# Recognition of the toxin HigB-2 by a designed minibinder

A phenylalanine on one strand of the toxin HigB-2 marked the site, lying against the second helix of a 71-residue minibinder.

Target sequence: MVIIETSIFTKKIAAILNDDEYRELQTVLVKMPDAGEIIQGSGGIRKIRWGASGRGKRGGARIIYYWATSHNQIFMLFAYAKNERDNLTKEQLSLLREVVVAEFKNER

Starting binder: SEYIRIILDPDNISEEARRVLSPSKIGAIFALAAAAQLPIEKGPSPEVIAEAKAHLKAYFDFRERLRKAAQ

Structure prediction before any mutation:
């Protein structure tokens, strides 16, 4: 399994999770790449919550990713804290779906 | 565990990344990340919006060139 991320994602996730928390997330996604729920209208983009357990006062981090099943690749796309953002807009979902359809043929 | 981690920097794409990812996939990752970051309702600065749209345009322009080259 290959985990692919941008340097911007790396910087963002380090501001939300410590190294052990992020490593554990990576380990879980490698073993269970479908652990995140599919975001409706995204063409297969997934969302998973991480790092909130035991503290109880924050919603934790939300990680947006895509699992390319035919290539054993996980694309880590974006991370944010619950307080920063509620949901992706319809326009964002449409752009995400358009790229997924254009690039990943097995979506059909 | 048994996984490889690749970090993409738009200013310097490593040889390891190029061995694992086609140019279209590299472009797609930046386009997906841009679309996920674009907070349309909050009205980010014109510069942030322009940069995000440039990534999307570059990806779809690249896809069109690939389509024509395959004819």
């Amino acid at each position: 399994m290959v985990i692919i991320e941008t340097s911007i994602f790396t910087k963002k996730i380090a501001a939300i999770l410590n190294d052990d928390e992020y490593r554990e997330l990576q380990t879980v996604l490698v073993k269970m790449p479908d652990a995140g729920e599919i975001i409706q209208g995204s063409g297969g983009i997934r969302k998973i919550r991480w790092g909130a357990s035991g503290r109880g006062k924050r919603g934790g981090a939300r990680i947006i990713y895509y699992w390319a099943t035919s290539h054993n690749q996980i694309f880590m796309l974006f991370a944010y804290a619950k307080n920063e953002r509620d949901n992706l807009t319809k326009e964002q979902l449409s752009l995400l779906r358009e790229v997924v359809v254009a690039e990943f043929k097995n979506e059909r | 565990s048994e996984y490889i981690r690749i970090i993409l920097d738009p200013d310097n794409i490593s040889e390891e990344a190029r061995r694992v990812l086609s140019p279209s996939k590299i472009g797609a990752i930046f386009a997906l990340a841009a679309a996920a970051q674009l907070p349309i309702e909050k009205g980010p600065s014109p510069e942030v919006i322009a940069e995000a749209k440039a990534h999307l345009k570059a990806y779809f322009d690249f896809r069109e060139r690939l389509r024509k080259a395959a004819q």

Besides meeting that residue, target F78, the binder's second helix touched target L77, L96 and E103. Its strand paired with the target's N-terminal strand, and its third helix rested on the target's C-terminal helix. All structures and outcomes here were computed rather than measured, with the effect of each swap inferred from a modelled interface. Swaps were made only in the binder, and each design was compared with the reference, the leading sequence at that point.

Design 1. Y3V/A31N replaced a loop tyrosine, which touched target M1, I3 and V30 and hydrogen-bonded to Q26, and a second-helix alanine lying against target V99. The result was a far poorer predicted binder. It could not be placed reliably on the target, so its contacts were unknown. Loss of the ring, a polar amide beside valine, or both may have been responsible.

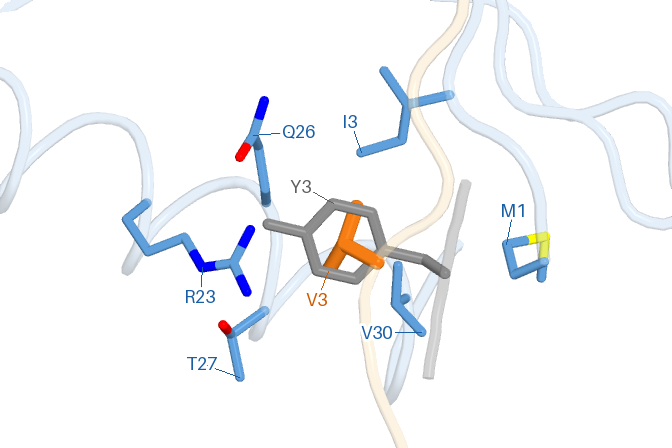
Y3V near target M1, I3, Q26 and V30, with the old side chain gray, the new one orange and target residues blue. The close-ups each come from a single predicted structure, whose polar contacts are dashed; the text goes by what most predictions agree on, which may be fewer bonds.

Design 2. A33T enlarged a second-helix alanine that only grazed target T6 and L77. Predicted binding hardly moved, and the swap was dropped. Threonine met target T6 and I8 and hydrogen-bonded to the L77 backbone, gains that perhaps just repaid the cost of taking its hydroxyl out of water.

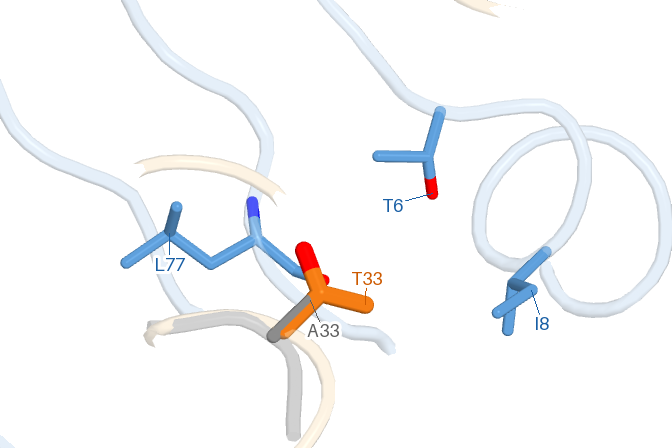
A33T beside target T6, I8 and L77.

Design 3. S1Y/I7K changed the terminal serine, which brushed target T27, and a strand isoleucine lying across target E5 and S7. The pair was expected to hurt. Tyrosine reached target K31, but lysine kept only E5, and binder L21 lost target F75. Giving up a branched, strand-favoring residue was a plausible cause, although neither swap was tested alone.

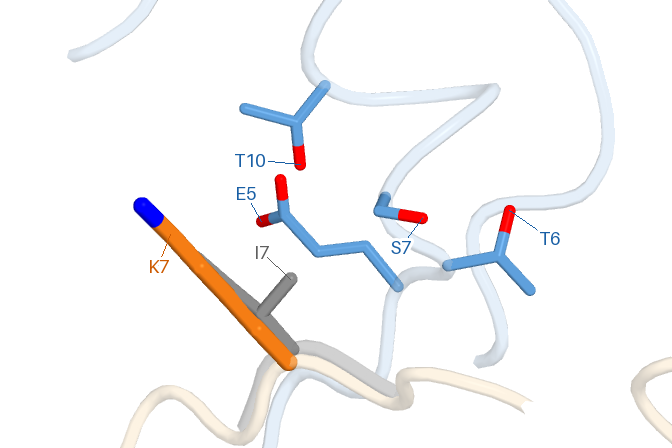
I7K with target E5, T6 and S7.

Design 4. F60M exchanged a third-helix ring, which rested on target E98 and V99, for a flexible chain. It was expected to make little difference and was not kept. Methionine retained only E98, suggesting that this position's contact with V99 was dispensable.

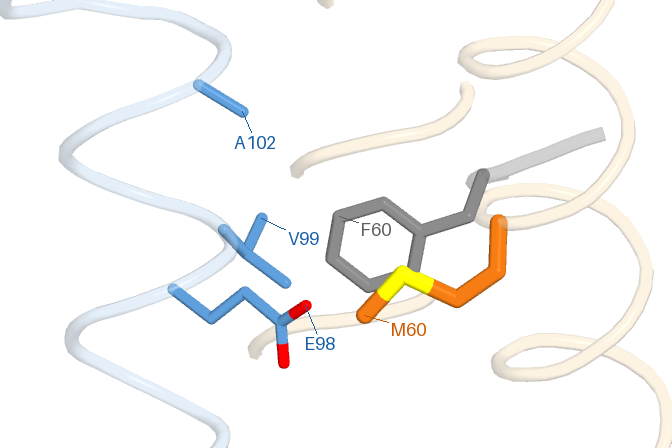
F60M opposite target E98, V99 and A102.

Design 5. A35M/A36L enlarged adjacent second-helix alanines. The first touched target L95 and L96, the second F78, and both made backbone hydrogen bonds to target Q92. This design was a better predicted binder and became the reference. Methionine stayed on L95 and L96, while leucine reached target I64, L77, F78, L88 and L96. Fuller burial of this nonpolar patch probably outweighed the loss of the Q92 bonds, though the credit could not be divided between the swaps.

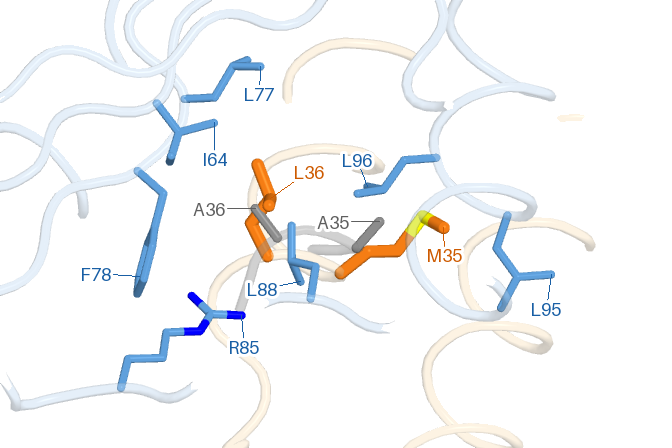
A35M/A36L among target I64, L77, F78, L88, L95 and L96.

Design 6. Q37E put a charge on a second-helix residue that leaned on target F78. The design was neither a better nor a poorer predicted binder, so glutamine stayed. Glutamate, similar in shape, kept the same contact and found no steady partner for its charge.

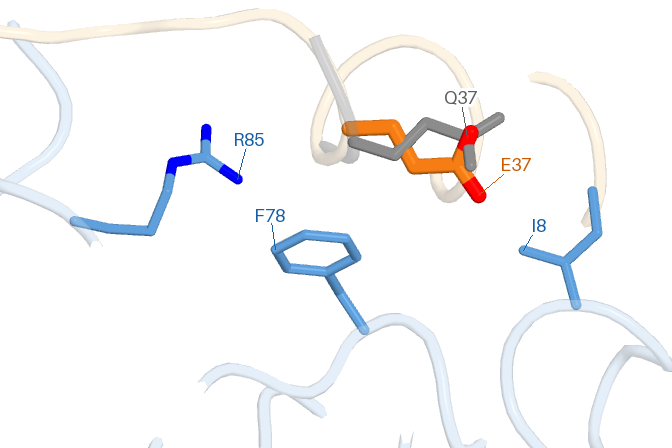
Q37E near target I8, F78 and R85.

Design 7. K25Y replaced a lysine early in the second helix that lay against target F75, E103 and F104 and shared a backbone hydrogen bond with E103. The swap was expected to hurt. Tyrosine sat among target H71, F75 and F104 but let go of E103, and binder L21 lost F75. The new aromatic neighbors apparently did not make up for those losses.

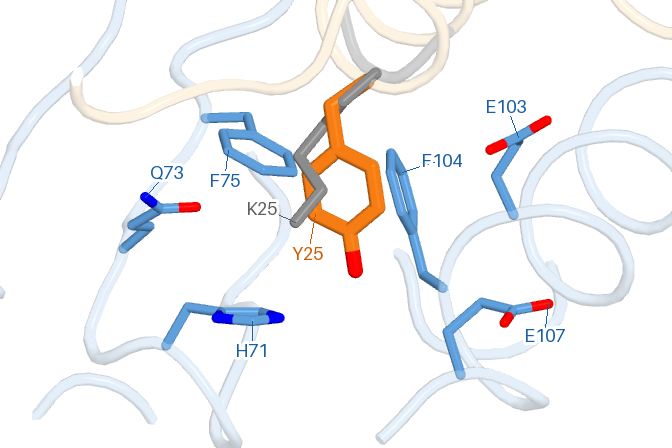
K25Y among target H71, F75, E103 and F104.

Design 8. I4R/K42L altered a strand isoleucine, which touched target V2 and paired with the backbone of M1 and I3, and a second-helix lysine that skimmed target D86. A far better predicted binder resulted, and both swaps entered the reference. Arginine made the same contacts as isoleucine, and leucine made no lasting ones. Elsewhere, binder I40 shifted from target Q92 to F78, but the contacts did not explain so large a gain.

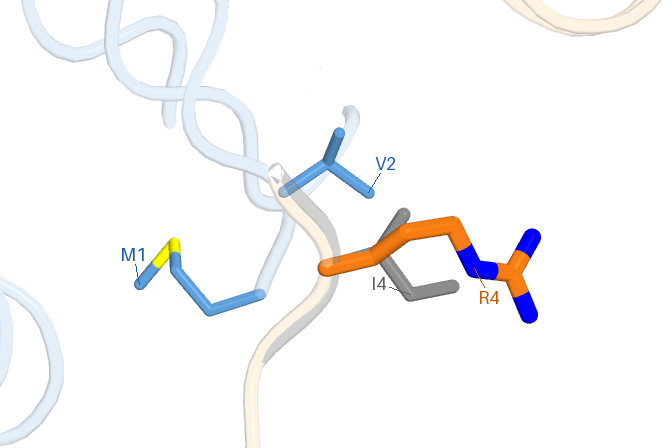
I4R alongside target M1 and V2.

Design 9. P39F replaced a second-helix proline in only marginal contact with target R85, L88 and Q92. The swap was expected to help and was carried forward into a new reference. Phenylalanine settled against target Q92 and L96, probably extending the nonpolar cover supplied by binder M35 and L36. Removing proline may also have eased the helix backbone.

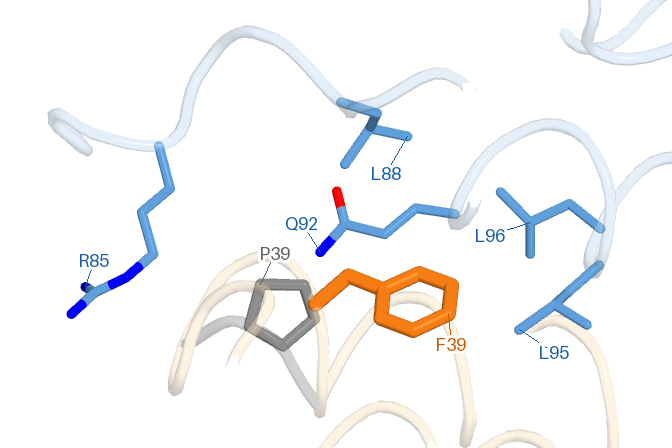
P39F near target R85, L88, Q92 and L96.

Design 10. E41D shortened a second-helix glutamate that formed a salt bridge with target K12, touched F78 and shared a backbone hydrogen bond with R85. Predicted binding held level, and the reference stood. Aspartate kept only the R85 bond. Either the lost contacts mattered little, or new ones, including a salt bridge from binder K53 to target E91, offset them.

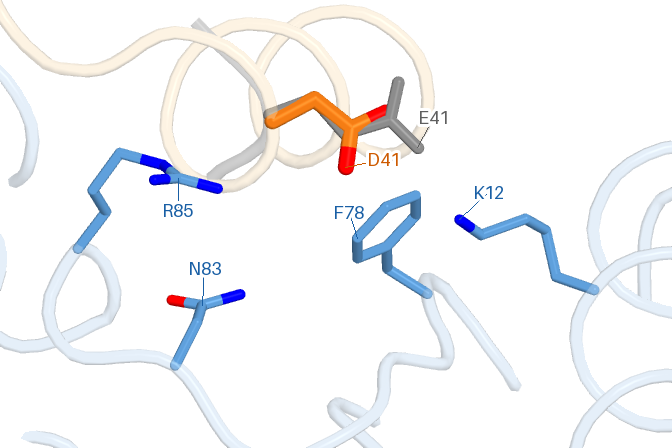
E41D with target K12, F78 and R85.

Design 11. K25H changed the lysine lying on target F75, E103 and F104, which by now also formed a salt bridge with E107. The swap was expected neither to help nor to hurt, and lysine remained. Histidine gave up F75 and E107 but held F104 and hydrogen-bonded to E103. The contrast with tyrosine pointed to E103 as the more important partner.

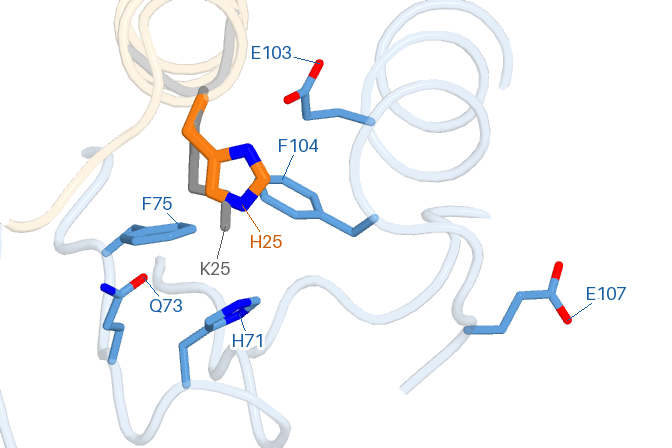
K25H beside target F75, E103, F104 and E107.

Design 12. K25R/L42K exchanged the same lysine and restored the original residue at position 42, where leucine grazed target R85. This was a comparable predicted binder and was not adopted. Arginine preserved the E103 backbone bond, formed salt bridges with target E103 and E107, and hydrogen-bonded to H71 and Q73, while binder K42 had no stable partner. The extra polar contacts may have been worth little in competition with water.

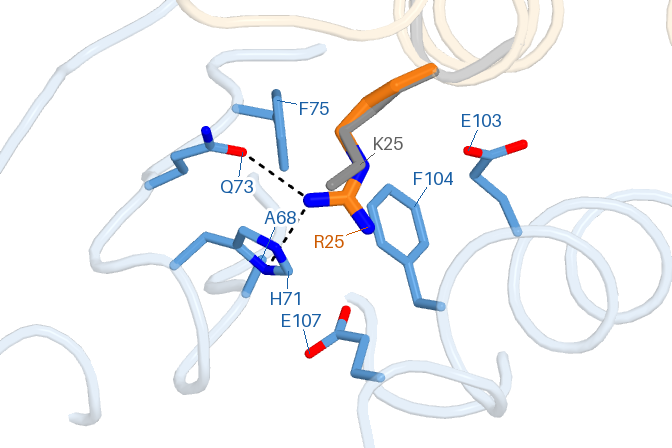
K25R among target H71, Q73, E103 and E107.

Design 13. Y3H put a smaller ring in the loop position that touched target M1, I3, Q26 and V30. Little change in binding was expected, and tyrosine was retained. Histidine lost M1 and the hydrogen bond to Q26 but still covered I3, Q26 and V30, suggesting that ring packing sufficed without the hydroxyl.

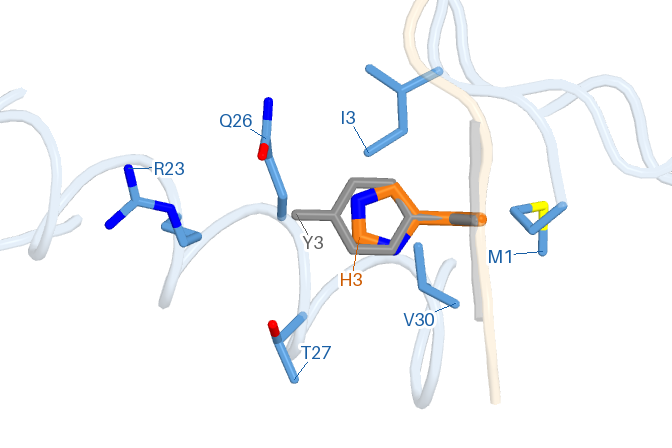
Y3H against target M1, I3, Q26 and V30.

Design 14. M35I/L42K replaced the methionine on target L95 and L96, together with the leucine near target R85. The design roughly matched the reference in predicted binding and did not displace it. Isoleucine held only L96, and lysine scarcely reached R85. Binder L56 picked up L95, which may have compensated.

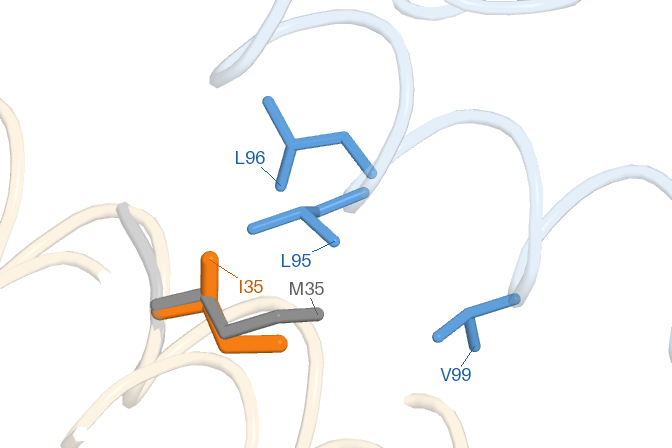
M35I facing target L95, L96 and V99.

Design 15. R5H/E41L changed two salt-bridging residues, the strand arginine paired with target E5 and the helical glutamate paired with target K12. Together the swaps were predicted to be neutral, and neither was kept. Histidine hydrogen-bonded to E5 and touched target I3, while leucine rested on target F78. Neither salt bridge seemed essential when other contacts remained.

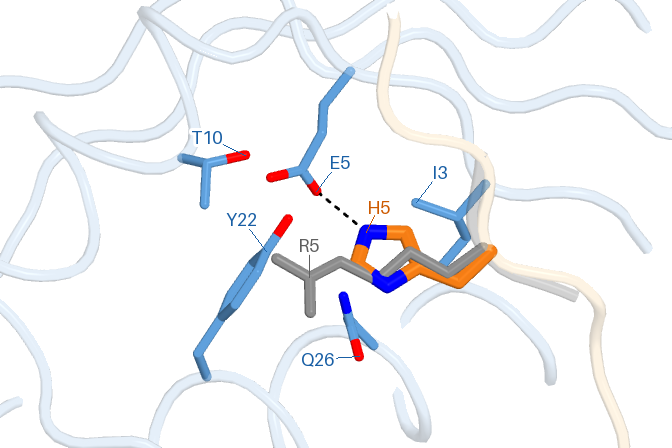
R5H near target I3, E5 and Q26.

Design 16. R5S/L21Y replaced that same partner of target E5 and a loop leucine lying on target I4 and F75. The outcome was a poorer predicted binder. Serine hardly reached E5, tyrosine touched target I4 and Q73 but not F75, and binder V20 lost its backbone hydrogen bond to Q73. The cost could have come from releasing E5, disturbing the loop, or both.

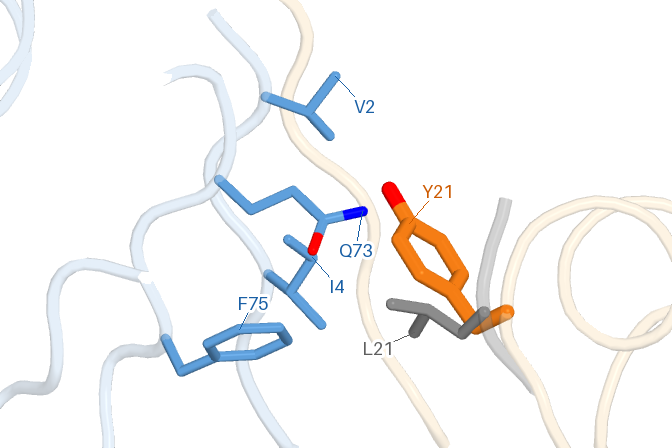
L21Y with target V2, I4, Q73 and F75.

Design 17. L8M changed a strand leucine that touched target I4 and paired with the backbone of E5 and S7. No appreciable effect was expected, and leucine stayed. Methionine reproduced these contacts, probably because it was similarly nonpolar and the pairing relied on main-chain atoms.

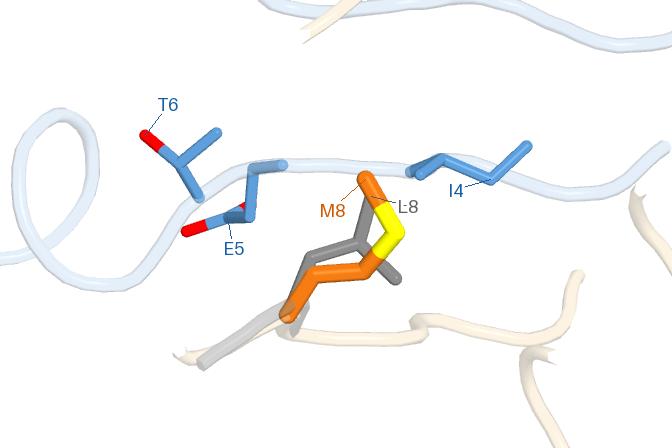
L8M alongside target I4, E5 and T6.

Design 18. E2M/L36V altered a loop glutamate at the fringe of target M1 and V30, and the helical leucine seated on target I64, L77, F78 and L96. Predicted binding was much the same, leaving the reference unchanged. Methionine found no lasting contact. Valine kept all but L77, which binder A33 took up, so the patch apparently accepted a somewhat smaller aliphatic group.

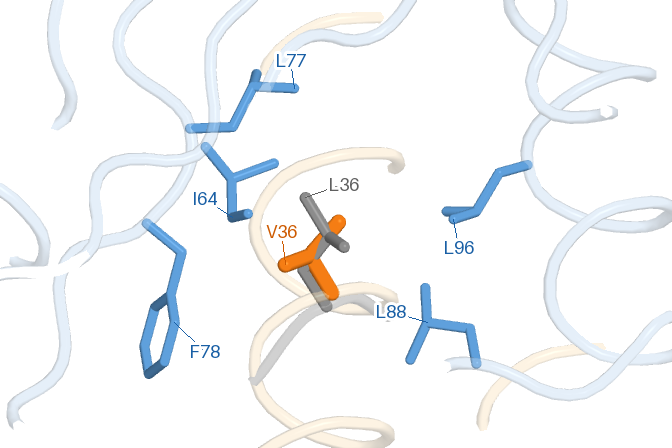
L36V among target I64, L77, F78 and L96.

Design 19. L42E placed an acid late in the second helix, where leucine brushed target R85. It was expected to leave binding about as it was and was not retained. Glutamate likewise only skimmed R85 and formed no salt bridge, consistent with a position facing mostly solvent.

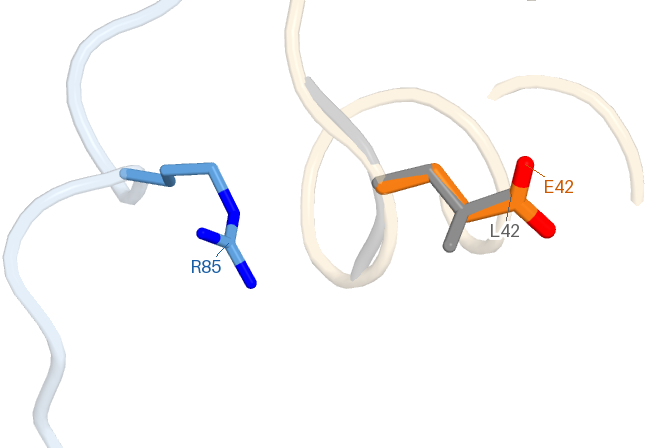
L42E near target R85.

Design 9 was the best overall. It carried I4R/A35M/A36L/P39F/K42L and was a far better predicted binder than the start, with a confidently modelled interface.

Final binder: SEYRRIILDPDNISEEARRVLSPSKIGAIFALAAMLQLFIELGPSPEVIAEAKAHLKAYFDFRERLRKAAQ

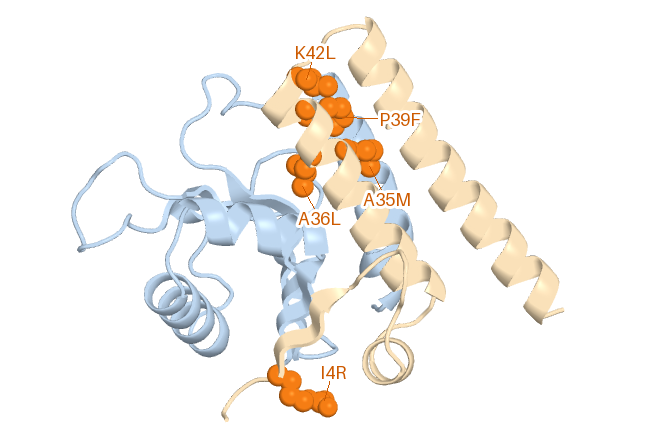
The whole final complex, with the target pale blue, the binder pale orange and side chains that differ from the start as orange spheres.

The predictions favored a binder whose positions 4, 6 and 8 paired with the target's N-terminal strand, and whose helix laid substantial nonpolar side chains over target I64, L77, F78, L95 and L96. Leucine at 32, methionine or isoleucine at 35, leucine or valine at 36 and phenylalanine at 39 served that patch. Arginine at 4 accompanied the largest gain, but was never tested alone and its role remained unexplained.

Around this core, the favored designs had a ring at binder position 3, a hydrogen-bonding partner for target E5 at 5, isoleucine at 7, leucine at 21, and lysine, arginine or histidine at 25 to hold target E103. Binder positions 41 and 42 were permissive, and extra polar contacts brought little predicted benefit. The predictions argued against tyrosine at 25 and against Y3V/A31N, S1Y/I7K and R5S/L21Y, each of which could be judged only as a pair.